Computed redesign of a nanobody against a CS-like domain from Pythium insidiosum

The most distinctive residue of this site is an aspartate, an acidic side chain on a strand whose neighbours are alanine, valine, isoleucine and glycine. The target is the PIH1D1/2/3 CS-like domain-containing protein of Pythium insidiosum, and the binder is a nanobody, a single antibody domain that makes contact mainly through three loops, CDR1 to CDR3. Everything reported here, structures and binding outcomes alike, was computed by a model; none of it was measured.

Target sequence: MSSSNQTDSPPSKLKTPSFQVLPGRTATELVVLVHVPDVKSTHERIAVDIGAASKLTVLIPGKYFLQTTLPFQVDERAQVQAAWREPFLQLVCQRVL
Starting nanobody: QVQLVESGGGLVQAGGSLRLSCAVSGRTSDVPYVGWFRQAPGKEREFVAGIFLFSGSTYVADSAKGRFTISRDNAKNSVYLQMDSLKPEDTALYYCAAQEFTLTVNKVSASFYKYWGQGTQVTVSS

Co-folded model of the target and the binder:
Amino acid sequence: MSSSNQTDSPPSKLKTPSFQVLPGRTATELVVLVHVPDVKSTHERIAVDIGAASKLTVLIPGKYFLQTTLPFQVDERAQVQAAWREPFLQLVCQRVL
Amino acid sequence: QVQLVESGGGLVQAGGSLRLSCAVSGRTSDVPYVGWFRQAPGKEREFVAGIFLFSGSTYVADSAKGRFTISRDNAKNSVYLQMDSLKPEDTALYYCAAQEFTLTVNKVSASFYKYWGQGTQVTVSS
Repeated sequence: MSSSNQTDSPPSKLKTPSFQVLPGRTATELVVLVHVPDVKSTHERIAVDIGAASKLTVLIPGKYFLQTTLPFQVDERAQVQAAWREPFLQLVCQRVL
Repeated sequence: QVQLVESGGGLVQAGGSLRLSCAVSGRTSDVPYVGWFRQAPGKEREFVAGIFLFSGSTYVADSAKGRFTISRDNAKNSVYLQMDSLKPEDTALYYCAAQEFTLTVNKVSASFYKYWGQGTQVTVSS
């Protein structure tokens, strides 16, 4: 099966949120703020993945899908911590120096 | 609410191949990530490969990179581990495991996987 619309793409109904990348508390921390104003509950489910070539994927089922390449090399083995900072989802990642 | 059943293990000579299958059932829409782990006698359980089910993005541990491939079949709710160029050190009990949605993501640590299969034995003879 060869498909130009690979399963990587979200359903057309999901919004693509904006984001910004900030330095964290340490030399290796990156903070990603994902703008998700329609998220109104801390019970909202999220899934986050950082894959090869620092490809960040964020899914908030039924609302948002983000797939982007981060501007720094990020350790895909490292833990990613998410926290709600309304209207943002805050992600803390570890960069490779 | 999620069940995982592994199959496909067995005895194989070094250099051979096996394909492991993991059938995922129950609330499959609640599973964002599936991984394969293995445990050899006297050793800690170690991550082998994983797949993010929503994008198909994969990650393979260095010890298996270039030899093992993880894939999925959404129609069958199944995840596969194709193991090629097998070595005696690949001998282990292989587990399929699944994460739930969570605020803390760690794809390589077994403690972050909530659901586990029973394991399937892979034995590689020299």

Residues are numbered sequentially along each chain, not by an antibody scheme. The aspartate is Asp49 of the target. In the starting model, Lys107 in the binder's CDR3 formed salt bridges with it and with target Glu76, and Ser57 in CDR2 hydrogen-bonded to it. Around it lay a nonpolar surface: binder Phe52 (CDR2) packed against Ala47, Asp49 and Thr57, Phe54 (CDR2) against Leu59, and Phe101 (CDR3) against Arg45, Ile46, Ala47 and Pro61. Toward the edge, Tyr59 (CDR2) covered Glu76 and Arg77, and CDR3 ran along Val80 and Ala82 with backbone hydrogen bonds. Each mutant below was compared with the parent, the best design up to that point.

1. The first mutant carried p.Phe112Gly, near the end of CDR3. Its predicted binding was weaker, so the parent was kept. Phe112 had only grazed target Gln79, and Gly112 had no steady contact at all. The larger changes lay elsewhere: Ser57 lost its hydrogen bond to Asp49 and Lys107 its salt bridge with Glu76, while the backbone of Ser29 gained a hydrogen bond to Arg45. Phe112 may therefore matter more for supporting the loop than for touching the target, since glycine is small and flexible.

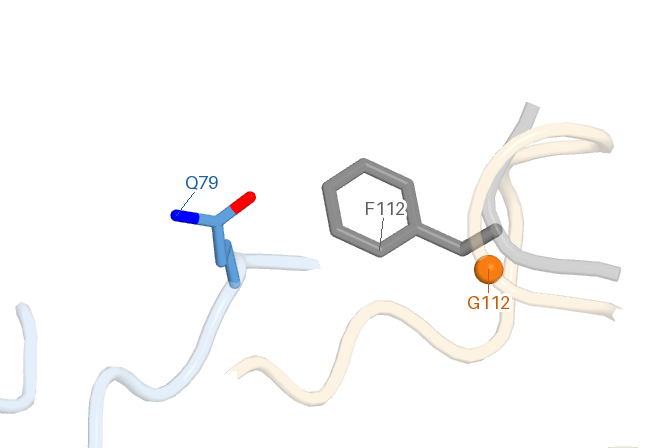
Close-up of p.Phe112Gly, with the old side chain in gray, the new one in orange and target residue Gln79 in blue. Each close-up shows one of several predicted models, with close polar atoms joined by dashes; the discussion ignores those that don't recur across predictions.

2. Next came p.Val108Leu, at the CDR3 position lying against target Arg77. The mutant was superior by the score and became the new parent. Leu108 packed on Arg77 just as Val108 had. In the same model, Asn106 gained a hydrogen bond to Gln79, and Lys107 gained one to the backbone of Glu76. Leucine's extra bulk may have helped settle this part of CDR3, though the direct contact itself hardly changed.

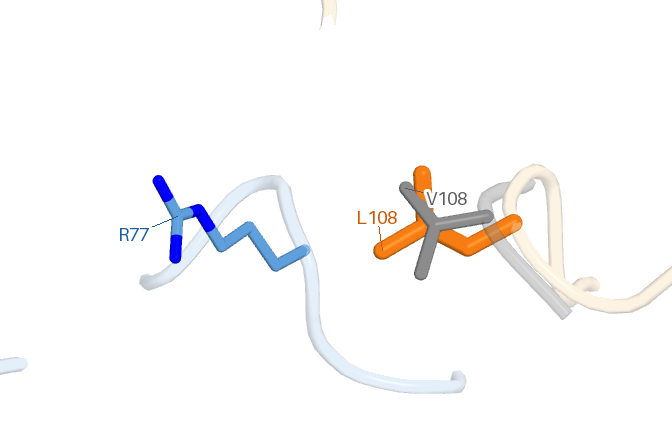
Close-up of p.Val108Leu beside target residue Arg77.

3. The mutation p.Phe54Asn, in CDR2, lowered predicted affinity, and the parent stayed in place. Asn54 still reached Leu59, the residue Phe54 had packed against, but a small polar side chain is probably a poorer partner for leucine than an aromatic ring. Elsewhere, Phe112 gained contact with Gln79 while Asn106 lost its hydrogen bond to that residue.

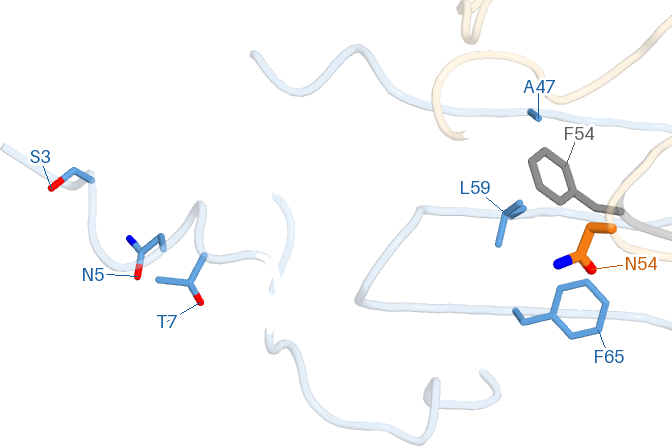
Close-up of p.Phe54Asn, with Ala47 and Leu59 among the target residues drawn.

4. The mutant p.Phe52Asn, also in CDR2, ranked lower than the parent and was not carried forward. Phe52 had packed across Ala47, Asp49 and Thr57; Asn52 kept only Asp49. Lys107 also lost its packing on Glu76. The likely cost was nonpolar surface, which the shorter, polar asparagine could not replace.

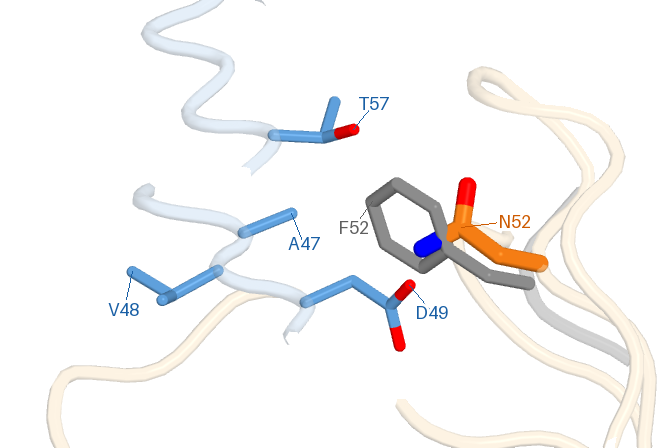
Close-up of p.Phe52Asn near target residues Ala47, Val48, Asp49 and Thr57.

5. With p.Tyr59Ile, at the CDR2 position facing Glu76 and Arg77, predicted binding was stronger, and this mutant became the parent. Ile59 packed on the same two residues as Tyr59. The backbone of Val60 gained a hydrogen bond to Arg77, but other contacts disappeared: Pro32 with Ala47, a backbone pairing between Thr102 and Ile46, and the packing of Lys107 on Glu76. The contacts do not clearly account for the gain.

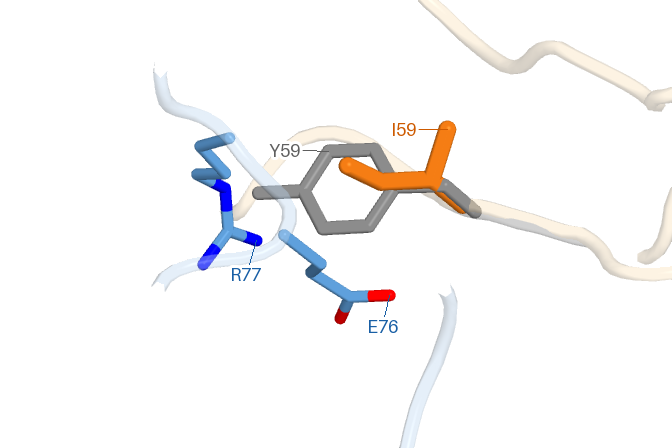
Close-up of p.Tyr59Ile near target residues Glu76 and Arg77.

6. The mutation p.Lys107Gln, in CDR3, reduced predicted binding by a large margin, so the parent stood. Lys107 had formed a salt bridge with Asp49 and hydrogen-bonded to the backbones of Ile50 and Glu76. The model could not place Gln107 reliably, so its contacts are uncertain. Glutamine is polar but uncharged, and losing the positive charge opposite Asp49 is the probable reason for the fall.

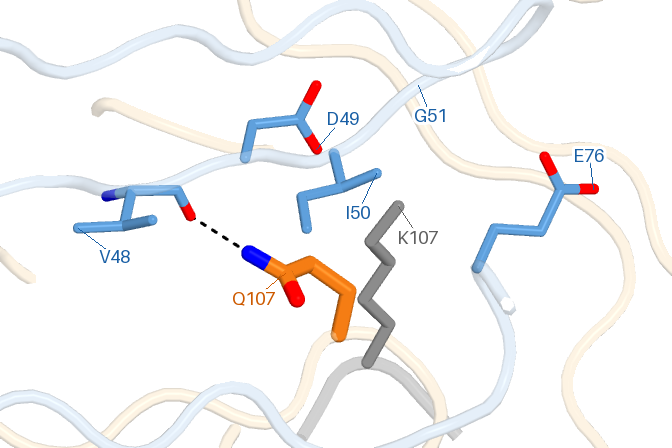
Close-up of p.Lys107Gln, with Asp49, Ile50 and Glu76 among the target residues drawn.

7. The mutant p.Phe54Trp was far inferior by the score, and the parent was retained. Phe54 had by now been packing on both Ala47 and Leu59; Trp54 held on to Leu59 alone. Phe52 lost its contact with Val48, although Asn106 gained packing on Gln79. Tryptophan is aromatic like phenylalanine but bulkier, and may simply be too large for this spot.

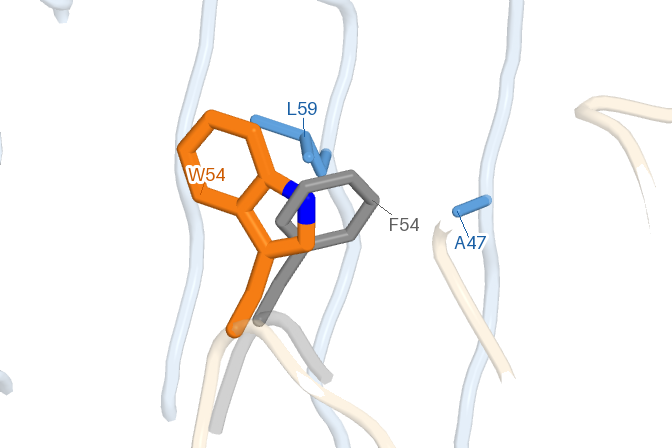
Close-up of p.Phe54Trp near target residues Ala47 and Leu59.

8. For p.Val105Ile, in the CDR3 stretch that pairs with the target's backbone, predicted affinity was essentially level with the parent's, and the mutation was not adopted. The backbone hydrogen bond with Val80 remained. Ile105 added packing on Val48 and Val80, and the backbone of Leu103 gained a hydrogen bond to Gln81. None of this translated into a better prediction.

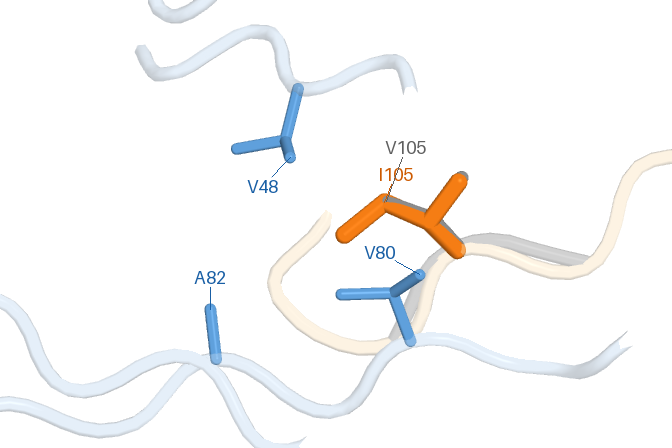
Close-up of p.Val105Ile near target residues Val48, Val80 and Ala82.

9. The mutation p.Ile59Lys weakened predicted binding, leaving the parent unchanged. Ile59 had lain against Glu76 and Arg77, whereas Lys59 hydrogen-bonded to the backbone of Ile50 and the whole pose shifted. Tyr33 lost its contacts with Asp49, and Phe52 exchanged Val48 for Leu59; Pro32 regained Ala47, and the backbone of Ser29 hydrogen-bonded to Arg45. A second positive charge close to Arg77 was probably unwelcome, but the shift prevents a clean attribution.

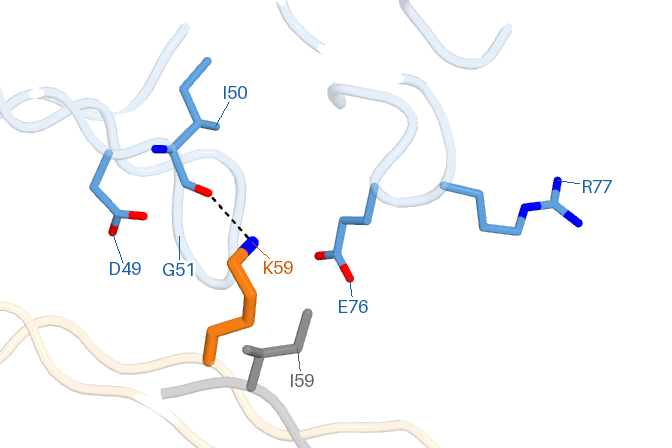
Close-up of p.Ile59Lys, with Ile50, Glu76 and Arg77 among the target residues drawn.

10. The mutant p.Thr102Ser, in CDR3, scored about the same as the parent, which was kept. Thr102 had made only marginal contact with Ile46, and so did Ser102. The two side chains are alike in polarity and differ little in size, which fits the flat result.

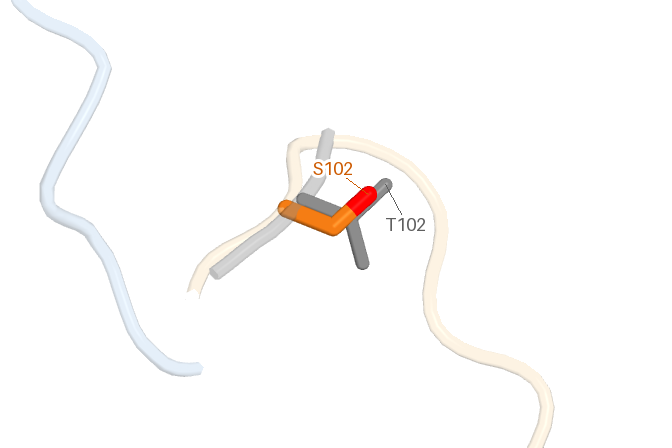
Close-up of p.Thr102Ser, where no target residue is close enough to be drawn.

11. With p.Tyr33Arg, in CDR1, predicted affinity rose, and the mutant became the parent. Tyr33 had hydrogen-bonded to Asp49, packed on it, and hydrogen-bonded to the backbone of Val48. Arg33 kept the link to Val48 and formed a salt bridge with Asp49. Ser55 also gained packing on Thr57. Placing a positive charge against the aspartate is the likeliest source of the improvement.

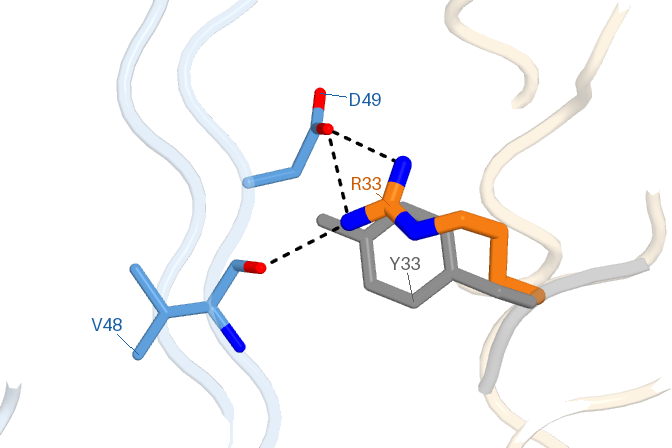
Close-up of p.Tyr33Arg near target residues Val48 and Asp49.

12. The mutant p.Phe52Pro ranked below the parent and was set aside. Phe52 now packed on Ala47, Val48, Asp49 and Thr57; Pro52 touched only Asp49. Phe54 moved in on Val48, Asp49 and Thr57, but Arg33 lost its hydrogen bond to the backbone of Val48, and Ser57 its bond to Asp49. Proline's small, rigid side chain probably could not cover the surface the ring had covered.

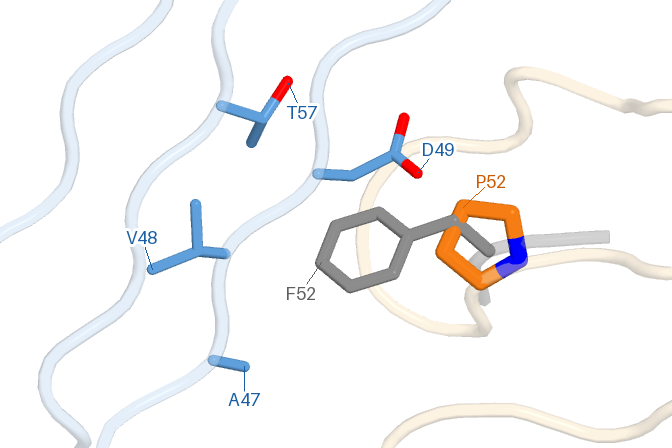
Close-up of p.Phe52Pro near target residues Ala47, Val48, Asp49 and Thr57.

13. The mutation p.Leu108Gly left predicted binding unchanged, and the parent was kept. Leu108 had packed on Arg77, while Gly108 had no steady contact with the target. The backbone of Val60 also lost its hydrogen bond to Arg77, and Val105 gained packing on Val48. By this stage the leucine's contact with Arg77 seems to have contributed little, so the earlier gain at this position should not be credited to that contact with any confidence.

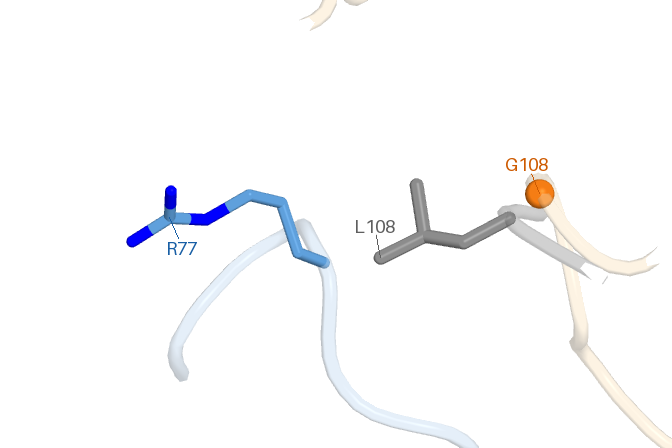
Close-up of p.Leu108Gly beside target residue Arg77.

14. The mutant p.Phe54Tyr was on a par with the parent by the score and did not replace it. Tyr54 packed on Ala47 and Leu59, exactly as Phe54 had, and Pro32 gained contact with Ala47. An aromatic ring of nearly the same size seems to satisfy this position, with or without a hydroxyl.

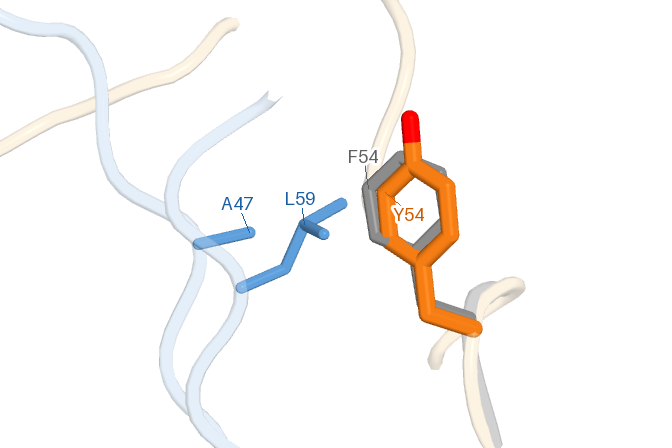
Close-up of p.Phe54Tyr near target residues Ala47 and Leu59.

15. The mutation p.Phe52Gln caused a large drop in predicted affinity, and the parent remained. Of Phe52's four partners, Gln52 kept only Asp49. Arg33 lost its hydrogen bond to the backbone of Val48. New contacts from Pro32 to Ala47, from Phe101 to Leu59, and between the backbones of Thr102 and Ile46 did not compensate. A polar, flexible chain appears to be a poor substitute for the ring on this largely nonpolar patch.

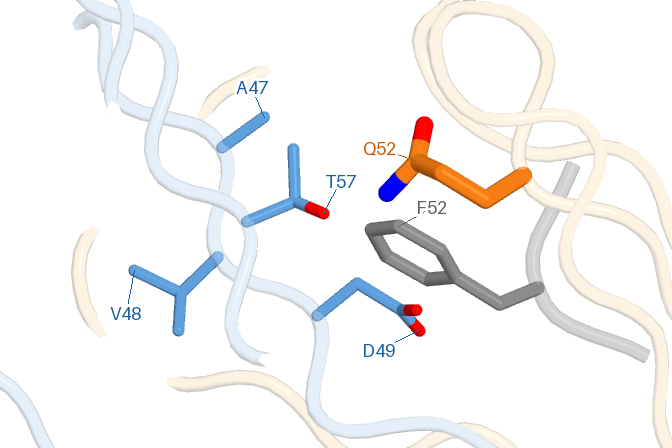
Close-up of p.Phe52Gln near target residues Ala47, Val48, Asp49 and Thr57.

16. The mutant p.Ile59Leu was predicted to bind about as well as the parent, which therefore stayed. Leu59 packed on Glu76 and Arg77 in the same way as Ile59. The two side chains are equally nonpolar and of similar size, so the tie is unsurprising.

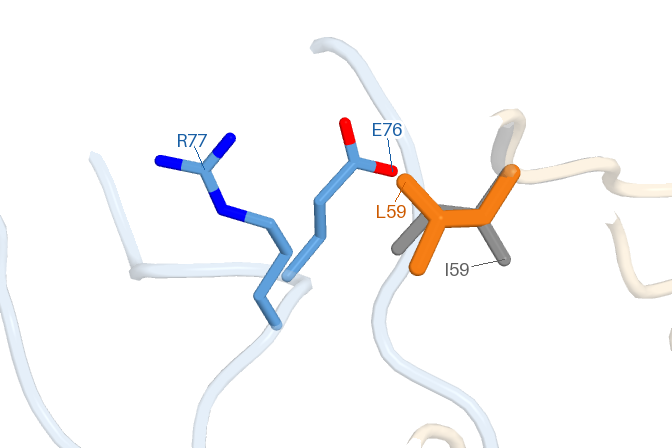
Close-up of p.Ile59Leu near target residues Glu76 and Arg77.

17. The mutant p.Phe52Met was predicted to bind much more weakly, and the parent was kept. Met52 packed on Ala47 and Asp49 but lost Val48 and Thr57. Methionine is nonpolar, so greasiness alone does not seem to be enough here; the broad, flat ring of phenylalanine probably matters too.

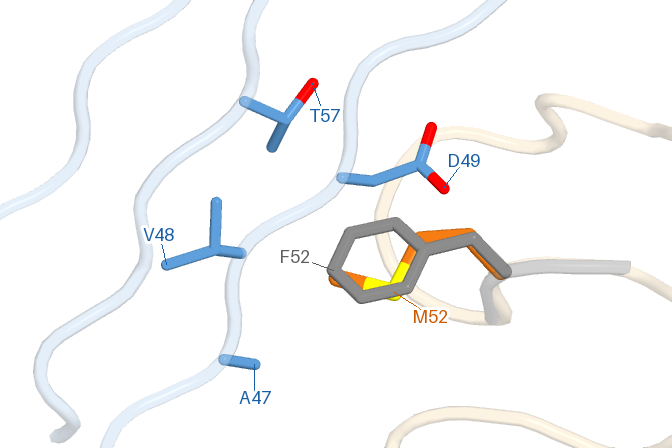
Close-up of p.Phe52Met near target residues Ala47, Val48, Asp49 and Thr57.

The best design overall was thus the mutant from trial 11, p.Tyr33Arg/p.Val108Leu/p.Tyr59Ile relative to the start, and its predicted binding was far stronger than the starting nanobody's.

Final nanobody: QVQLVESGGGLVQAGGSLRLSCAVSGRTSDVPRVGWFRQAPGKEREFVAGIFLFSGSTIVADSAKGRFTISRDNAKNSVYLQMDSLKPEDTALYYCAAQEFTLTVNKLSASFYKYWGQGTQVTVSS

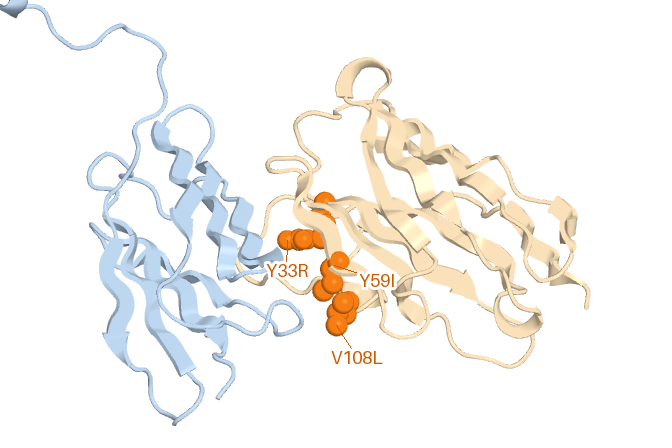
The whole final complex, with the target in pale blue, the binder in pale orange and the side chains that differ from the start as orange spheres.

What this target wants from a binder, on these predictions, is positive charge at Asp49 and aromatic cover beside it. Lysine is favored at 107, where uncharged glutamine was far worse, and arginine at 33, where it improved on tyrosine. Position 52 favors phenylalanine: asparagine, proline, glutamine and methionine all fell short over Ala47, Val48, Asp49 and Thr57. Position 54 favors a ring of moderate size against Ala47 and Leu59, so phenylalanine or tyrosine, but neither the larger tryptophan nor the small, polar asparagine.

At 59, next to Glu76 and Arg77, the predictions favor isoleucine or leucine over tyrosine, and speak against lysine. Phe112 is best left alone despite its slight contact. Positions 102 and 105 tolerated close relatives. Position 108 is less certain: leucine beat valine early on, yet glycine later matched leucine. Asp30, Phe101, Leu103 and Thr104 also make contacts in the final model, with Arg45, the Ile46 to Ala47 stretch, Pro61, Gln79, Gln81 and Ala82, but they were never varied, so their importance remains untested.